# Side-chain replacements in a nanobody directed at a bacterial PIN domain protein

The starting design was a nanobody (VHH) of 116 residues, modelled against a largely helical site on a bacterial PIN domain-containing protein. All structures and effects on binding were computed rather than measured. Numbering runs sequentially along each chain, not by an antibody scheme.

Target sequence: MKSVYLIDSVILIDHLNGIKEATDWLLKNSERSVISVISRAEILAGIDQIDLKSTRLFLNTFQCYSIDEKIADKAAELRKKFRWKLPDAFQAAFAELNKISLVTRNTKDFRPEKHAFVFIPYTL

Starting nanobody: QVQLQESGGGLVQAGGSLRLSCAASGNIDNIVLVGWYRQAPGKEREFVAGIWIFNIHYADSVKGRFTISRDNAKNTVYLQMNSLKPEDTAVYYCAALDAETRKYYWGQGTQVTVSS

Computed backbone of the complex, before any changes:
């Protein structure tokens, strides 16, 4: 059985900041991993201009899921139900509708005992 | 297409040093990860060291003993291997990940043998 992982922004940020656990996880799992336009936007918005070209190149190594009306409607439902901020609700919507795991360290919002789609790859 | 050519392998006594080289050619503008993997007989290929965008990363088993570096003018990546142990005996492969094709490209490998 081949799992597909949706990588949350925090894991990508950890890697870009030199966090070994993130890099180890990505090296092992990147061929089965995707990102969303939410994470792409968040990463690029937080990167200094001088690093943008190389960061885009890094992000291009992942298939990137786009938002459509089905994802938007699901994100709205999840935000209403769980009071997640809209970016988090989109990430959860991507995971649920594509039946894949969201890989994140955000245990404040995403608790694996409450939400089956959550996967916590490491603790810091 | 990315083409990778390793060199510098050989036979060395435990405690000795070797320097591996990997020359890259072809369409290398989109390479985001370049580095070294190794495979001992009967074992799975394992990561050794790599340069992934902003970060140099090492496997725990080689940290402090091996050093990866890059010469961009020569499009060459080096692995300086010090304090070699018999456990380091393997075929060492240069690898590059192309962001556009999303494929790894591999060299043919170079044998490193560490005798006790």
């Amino acid at each position: 059985m081949k799992s597909v992982y949706l990588i949350d922004s925090v894991i990508l940020i950890d890697h870009l900041n030199g966090i070994k656990e993130a890099t180890d996880w990505l090296l092992k799992n990147s061929e089965r991993s995707v990102i969303s336009v939410i994470s792409r936007a968040e990463i690029l918005a937080g990167i200094d201009q001088i690093d943008l070209k190389s960061t885009r190149l890094f992000l291009n190594t992942f298939q990137c899921y786009s938002i459509d009306e089905k994802i938007a409607d699901k994100a709205a439902e999840l935000r209403k139900k769980f009071r997640w901020k809209l970016p988090d609700a989109f990430q959860a919507a991507f995971a649920e509708l594509n039946k894949i795991s969201l890989v994140t360290r955000n245990t404040k919002d995403f608790r694996p005992e409450k939400h089956a789609f959550v996967f916590i790859p490491y603790t810091l | 297409q990315v083409q990778l050519q390793e060199s510098g392998g050989g036979l060395v006594q435990a405690g000795g040093s070797l320097r591996l080289s990997c020359a890259a050619s072809g369409n290398i503008d989109n390479i985001v990860l370049v580095g070294w993997y190794r495979q001992a007989p009967g074992k799975e290929r394992e990561f050794v060291a790599g340069i992934w965008i902003f970060n140099i990363h090492y496997a725990d088993s080689v940290k402090g003993r091996f050093t990866i570096s890059r010469d961009n003018a020569k499009n060459t990546v080096y692995l300086q291997m010090n304090s070699l142990k018999p456990e380091d005996t393997a075929v060492y492969y240069c690898a590059a990940l192309d962001a556009e094709t999303r494929k790894y490209y591999w060299g043919q490998g170079t044998q490193v043998t560490v005798s006790s």

In CDR2, Trp52 lay against target His15, Thr23, Leu26, Leu27 and Phe58, followed by Ile53, Phe54 and Asn55. Binder His57 hydrogen-bonded to target Asp24, while framework Asp60 formed a salt bridge with target Lys20. CDR1 and CDR3 covered target Leu57 and Thr61. Each candidate was built on, and compared with, the incumbent, the best design up to that point.

## 1. Position 98

With serine in place of Asp98, the binder was predicted to bind the target about equally well. Neither side chain made a stable target contact, so the charge at this CDR3 position appeared to matter little. The starting design remained the incumbent.

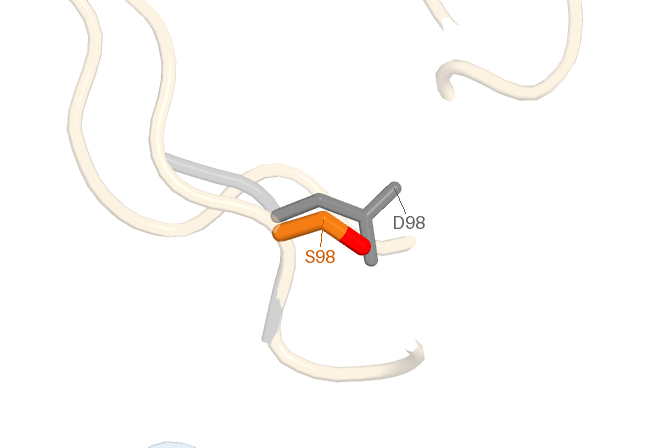
Serine in place of Asp98, with no target residue near enough to draw; close-ups show old side chains in gray, new ones in orange and target residues in blue. Dashes in these pictures mark polar contacts in a single prediction; only those that persist from model to model count as bonds in the text.

## 2. Positions 53 and 58

Valine in place of Ile53, with glutamate in place of Tyr58, enhanced predicted affinity. The smaller valine kept isoleucine's contacts with target Ser54 and Phe58 and also reached Leu16, suggesting a good fit to this mostly nonpolar patch. Glu58 made a backbone hydrogen bond with target Lys20, which tyrosine had only grazed. Binder Val32 lost contact with target Thr61, and binder Phe54 with target Ser54. The gain could not be assigned to either replacement, and both passed into the new incumbent.

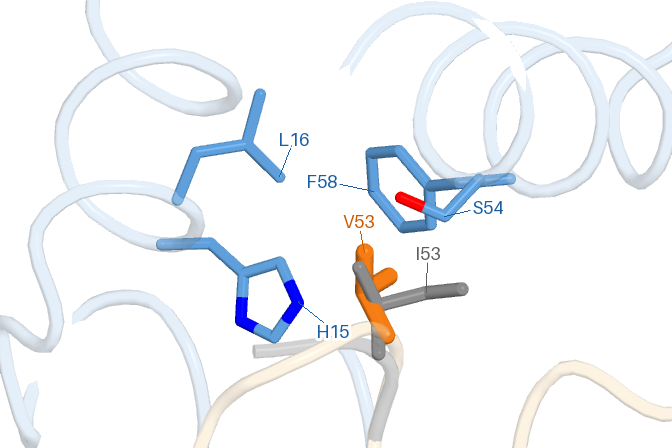
Valine in place of Ile53, beside target His15, Leu16, Ser54 and Phe58.

## 3. Positions 53 and 102

For the variant with tyrosine in place of Val53 and lysine in place of Arg102, predicted affinity fell sharply. No reliable binding pose emerged. Tyrosine may have been too large for the space valine occupied. Lysine kept the positive charge but lacked the guanidinium group, whose several donors suited Arg102's hydrogen bonds to the backbone of target Asn60 and Phe62. Both replacements were discarded.

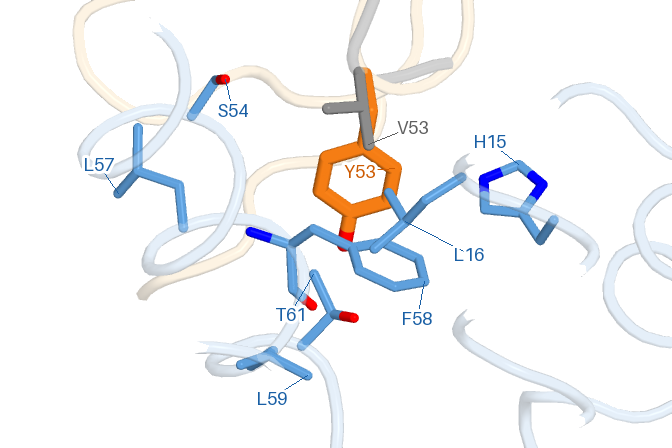
Tyrosine in place of Val53, superposed on the earlier pose, near target Leu16, Ser54 and Phe58.

## 4. Positions 53, 97 and 104

For the binder carrying alanine in place of Val53, arginine in place of Leu97 and phenylalanine in place of Tyr104, predicted association was strongly disfavored relative to the incumbent. Ala53 retained only target Phe58, and binder Trp52 lost target Thr23.

Elsewhere, contacts were gained. Arg97 lay against target Thr61, as leucine had, and added hydrogen bonds to its backbone and to target Ser30, while Phe104 settled against target Glu31. These additions may not have repaid the thinner packing in CDR2. The incumbent stood.

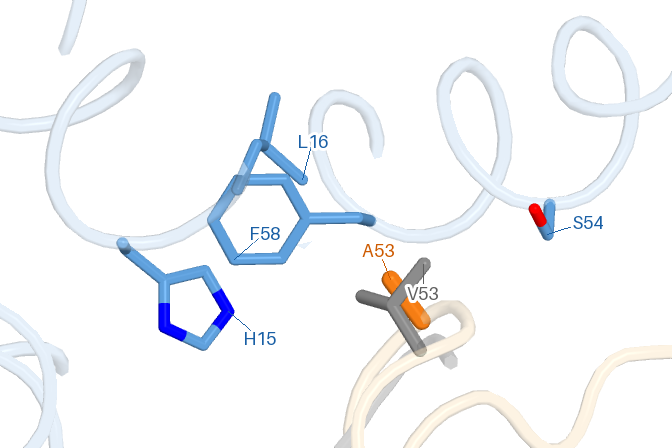
Alanine in place of Val53, with target His15, Leu16, Ser54 and Phe58.

## 5. Positions 99 and 104

With glutamine in place of Ala99 and lysine in place of Tyr104, the computed change in binding was a large decrease. The complex could not be modelled with confidence. Ala99 had rested on target Leu57, where a longer, polar side chain might fit poorly, whereas Tyr104 had only brushed target Glu31. Neither replacement was kept.

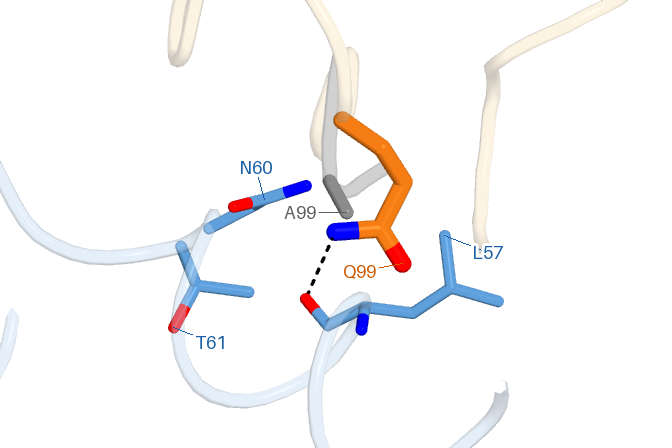
Glutamine in place of Ala99, near target Leu57, Asn60 and Thr61.

## 6. Positions 32 and 55

When tyrosine was put in place of both Val32 and Asn55, the binder was expected to bind much worse. Its placement on the target was uncertain. Val32 had touched target Leu57, and Asn55 had hydrogen-bonded to the backbone of target His15 and Leu16. A bulky ring could have disturbed either close approach, and the incumbent was retained.

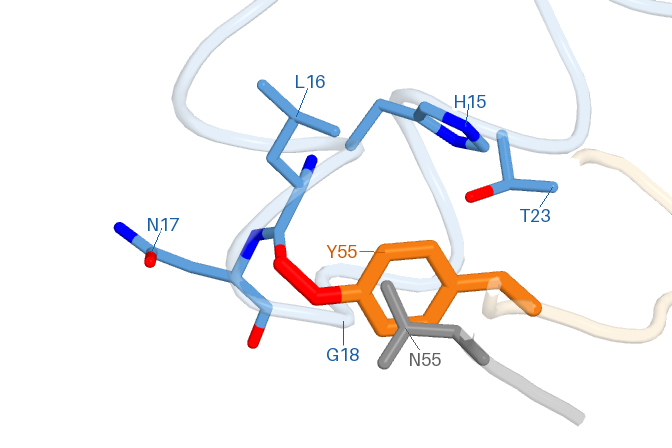
Tyrosine in place of Asn55, alongside target His15, Leu16, Asn17 and Gly18.

## 7. Position 54

Tryptophan in place of Phe54 enhanced predicted affinity. It preserved the packing against target Leu16 and Asp51 and added a hydrogen bond to the Leu16 backbone. Unlike a phenyl ring, an indole carries an NH donor, which plausibly explained the benefit of this single replacement. The candidate became the incumbent.

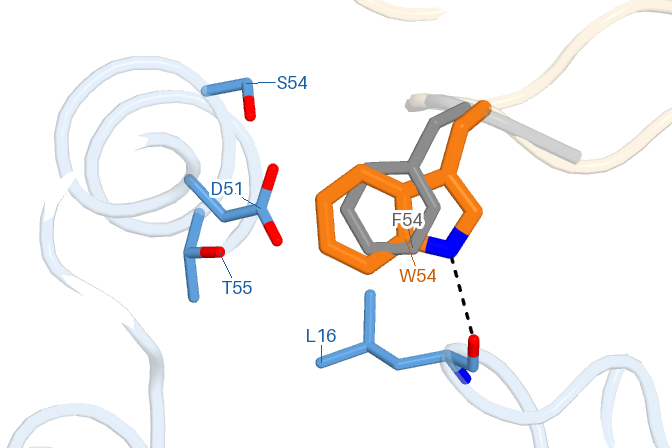
Tryptophan in place of Phe54, with target Leu16, Asp51, Ser54 and Thr55.

## 8. Positions 32, 55 and 57

With isoleucine in place of both Val32 and Asn55, and arginine in place of His57, predicted affinity dropped steeply. No dependable pose was found. Isoleucine added bulk near target Leu57 and could not reproduce the asparagine's hydrogen bond to target His15. Binder His57 had fitted against target Lys20 and Thr23 while bonding to Asp24, and arginine might have been repelled by that lysine. The causes could not be separated, and all three replacements were dropped.

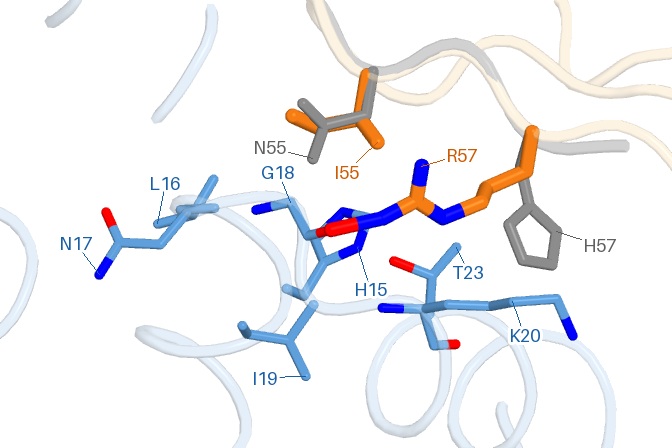
Isoleucine in place of Asn55 and arginine in place of His57, near target His15, Gly18, Lys20 and Thr23.

## 9. Positions 53 and 55

For the binder with leucine in place of Val53 and phenylalanine in place of Asn55, modelled association was far less favorable than for the incumbent. The model could not place it reliably. Both new side chains were hydrophobic, but their size or shape may have been unsuited to the surface around target His15, Leu16 and Phe58. The incumbent was unchanged.

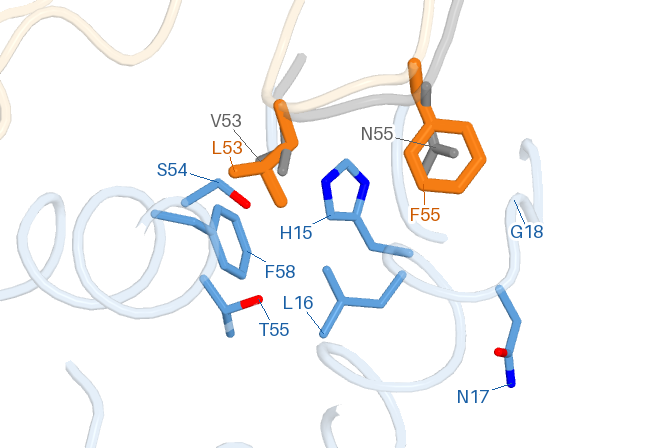
Leucine in place of Val53 and phenylalanine in place of Asn55, by target His15, Leu16, Ser54 and Phe58.

## 10. Position 55

For arginine in place of Asn55, the predicted change in binding was negligible. The pose nevertheless shifted. Arg55 gave up the asparagine's hold on target His15 and found no lasting partner, while binder Trp54 left target Leu16 and binder Asn30 left target Leu57. In exchange, binder Leu33 and Tyr37 engaged target Leu27, and binder Trp52 hydrogen-bonded to target Thr61. The new contacts apparently offset the losses, so the result did not show that arginine fitted the original site. It was not adopted.

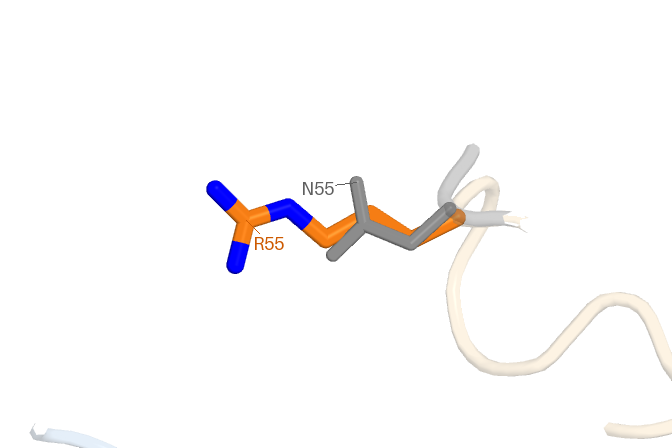
Arginine in place of Asn55, with the earlier binder superposed on the new pose and no target residue within drawing range.

## 11. Position 29

With tyrosine in place of Asp29, the binder was predicted to bind much worse. Both side chains only skimmed target Leu57, so the contacts did not explain the loss. Asp29 was retained.

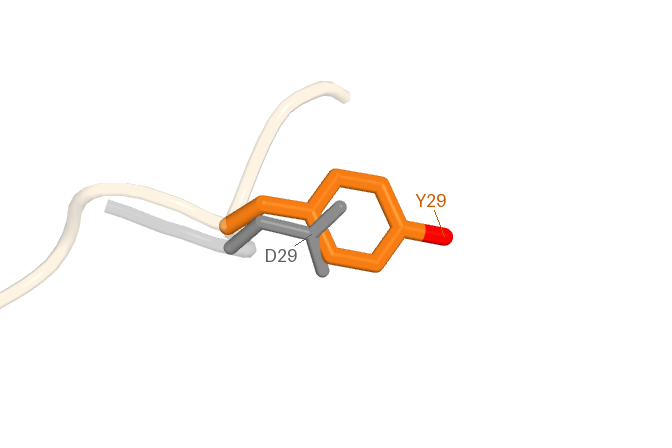
Tyrosine in place of Asp29, with no target residue close enough to show.

## 12. Positions 55, 58 and 98

Valine in place of Asn55, tyrosine in place of Glu58 and serine in place of Asp98 together greatly enhanced predicted affinity. Val55 traded the hydrogen bond to target His15 for packing across His15, Leu16 and Gly18. Binder Trp52 gained a backbone hydrogen bond with target His15, and binder Val32 and Tyr104 met target Thr61 and Glu31, respectively.

The restored Tyr58 gave up the bond to target Lys20, and Ser98 hardly reached target Thr61. A compact valine letting CDR2 seat more closely was therefore a plausible explanation, although it was not tested alone. All three replacements entered the new incumbent.

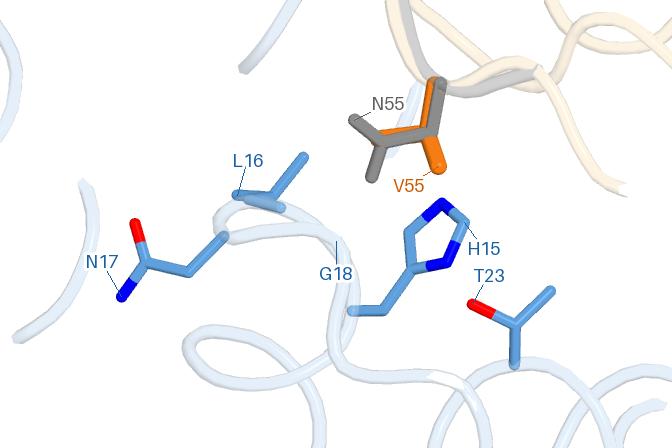
Valine in place of Asn55, with target His15, Leu16, Gly18 and Thr23.

## 13. Positions 32 and 99

For the variant with alanine in place of Val32 and leucine in place of Ala99, predicted affinity went down markedly. No trustworthy pose was obtained. Both original residues had contacted target Leu57, with Val32 also reaching Phe58 and Thr61. Shrinking one and enlarging the other may have left a gap at the first site and crowding at the second. The incumbent stood.

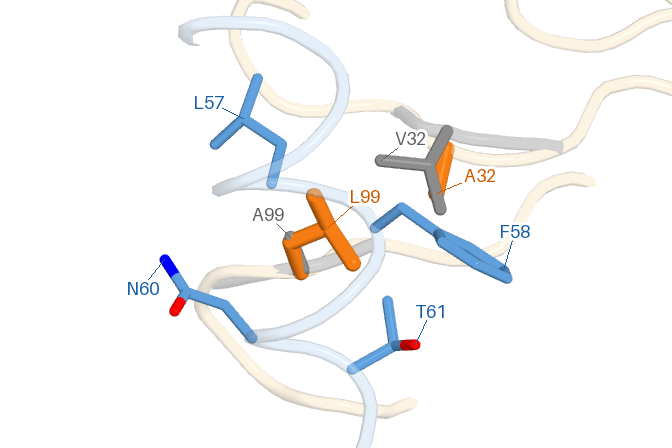
Alanine in place of Val32 and leucine in place of Ala99, overlaid on the earlier pose, near target Leu57, Phe58 and Thr61.

## 14. Positions 33 and 53

For the binder carrying aspartate in place of Leu33 and serine in place of Val53, computed association was heavily disfavored. The binding arrangement was left unresolved. Serine offered less nonpolar surface to target Leu16 and Phe58, and aspartate introduced a charge where Leu33 had lightly touched target Leu27. Either might have been costly, and neither was carried forward.

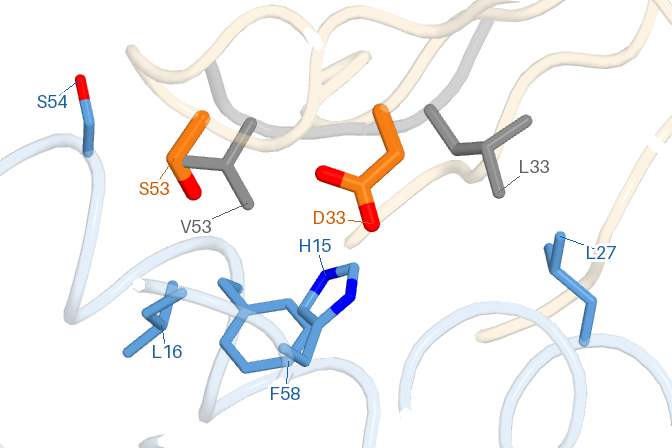
Aspartate in place of Leu33 and serine in place of Val53, with target Leu16, Leu27, Ser54 and Phe58.

## 15. Positions 54 and 55

With phenylalanine in place of Trp54 and asparagine in place of Val55, the predicted change in binding was a large decrease. Phe54 still lay against target Leu16 and Asp51 but lacked the hydrogen bond. Asn55 bonded to the backbone of target His15 and Leu16 instead of packing there. Binder Trp52 lost its backbone bond with target His15, and binder Tyr104 left target Glu31. Since Tyr58 and Ser98 remained, this double reversion pointed to the importance of the Trp54 and Val55 pair, which was kept.

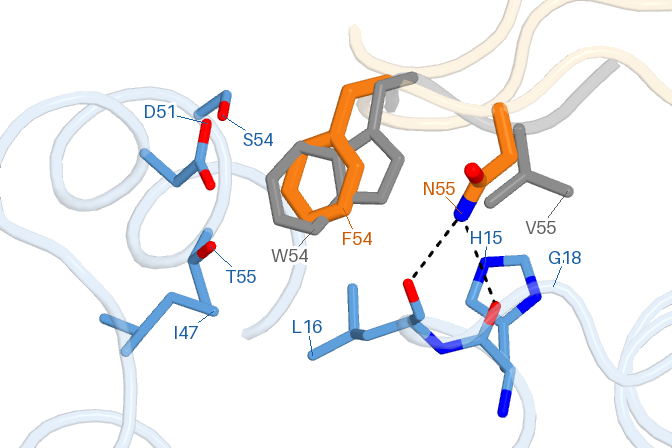
Phenylalanine in place of Trp54 and asparagine in place of Val55, by target His15, Leu16, Gly18 and Asp51.

## 16. Positions 57, 99 and 104

Given glutamine in place of His57, phenylalanine in place of Ala99 and lysine in place of Tyr104, the binder was expected to bind far worse. No credible pose was produced. The replacements removed rings that had lain against target Lys20, Thr23 and Glu31, and possibly crowded target Leu57. Their separate effects were unknown, and the incumbent was retained.

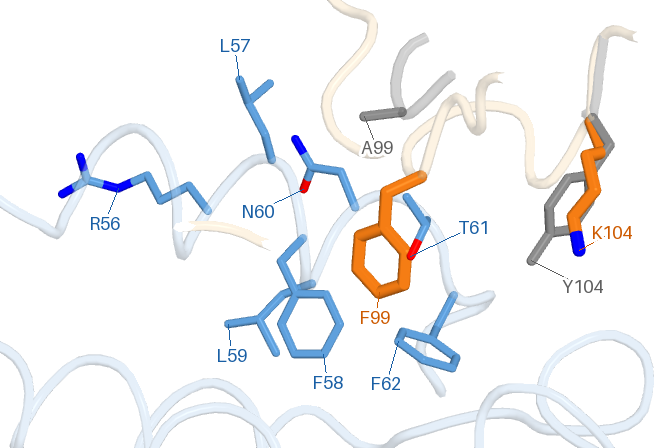
Phenylalanine in place of Ala99 and lysine in place of Tyr104, superposed on the earlier pose, near target Leu57, Asn60 and Thr61.

## The final design and the target's preferences

Candidate 12 was the best overall, with a confidently modelled interface and far better predicted binding than the start. It differed from the starting design by Val53, Trp54, Val55 and Ser98.

Final nanobody: QVQLQESGGGLVQAGGSLRLSCAASGNIDNIVLVGWYRQAPGKEREFVAGIWVWVIHYADSVKGRFTISRDNAKNTVYLQMNSLKPEDTAVYYCAALSAETRKYYWGQGTQVTVSS

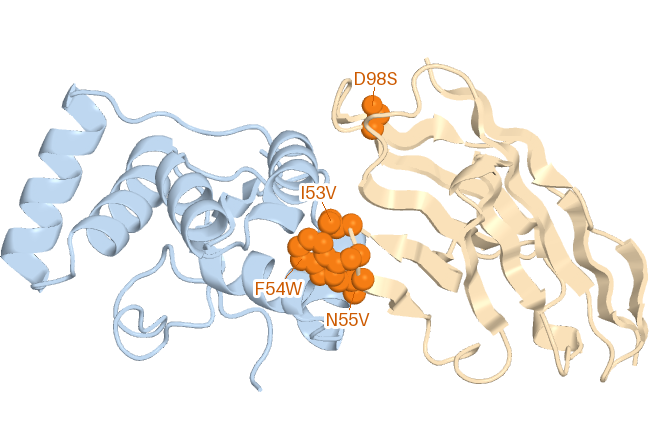
The final complex, with the target in pale blue, the binder in pale orange and side chains that differ from the start as orange spheres.

The predictions favored an interface centered on CDR2: a large aromatic at binder position 52 against target His15, Leu26, Leu27 and Phe58, compact valines at 53 and 55, and at 54 a tryptophan able to both pack against target Leu16 and bond to its backbone. Around this core, the best design kept His57 and Asp60 facing target Asp24 and Lys20, Phe47 on target Leu27, the small nonpolar Val32 and Ala99 on target Leu57, and Arg102 bonded to the backbone of target Asn60 and Phe62. Position 98 accepted aspartate or serine.

The predictions disfavored tyrosine at binder position 29. They also disfavored candidates with larger residues at 99, anything tried other than valine at 32 or valine and isoleucine at 53, and hydrophobic residues larger than valine at 55, although these were tested only in combination. Overall, they favored closely fitting side chains over added bulk or extra hydrogen bonds gained at the expense of packing.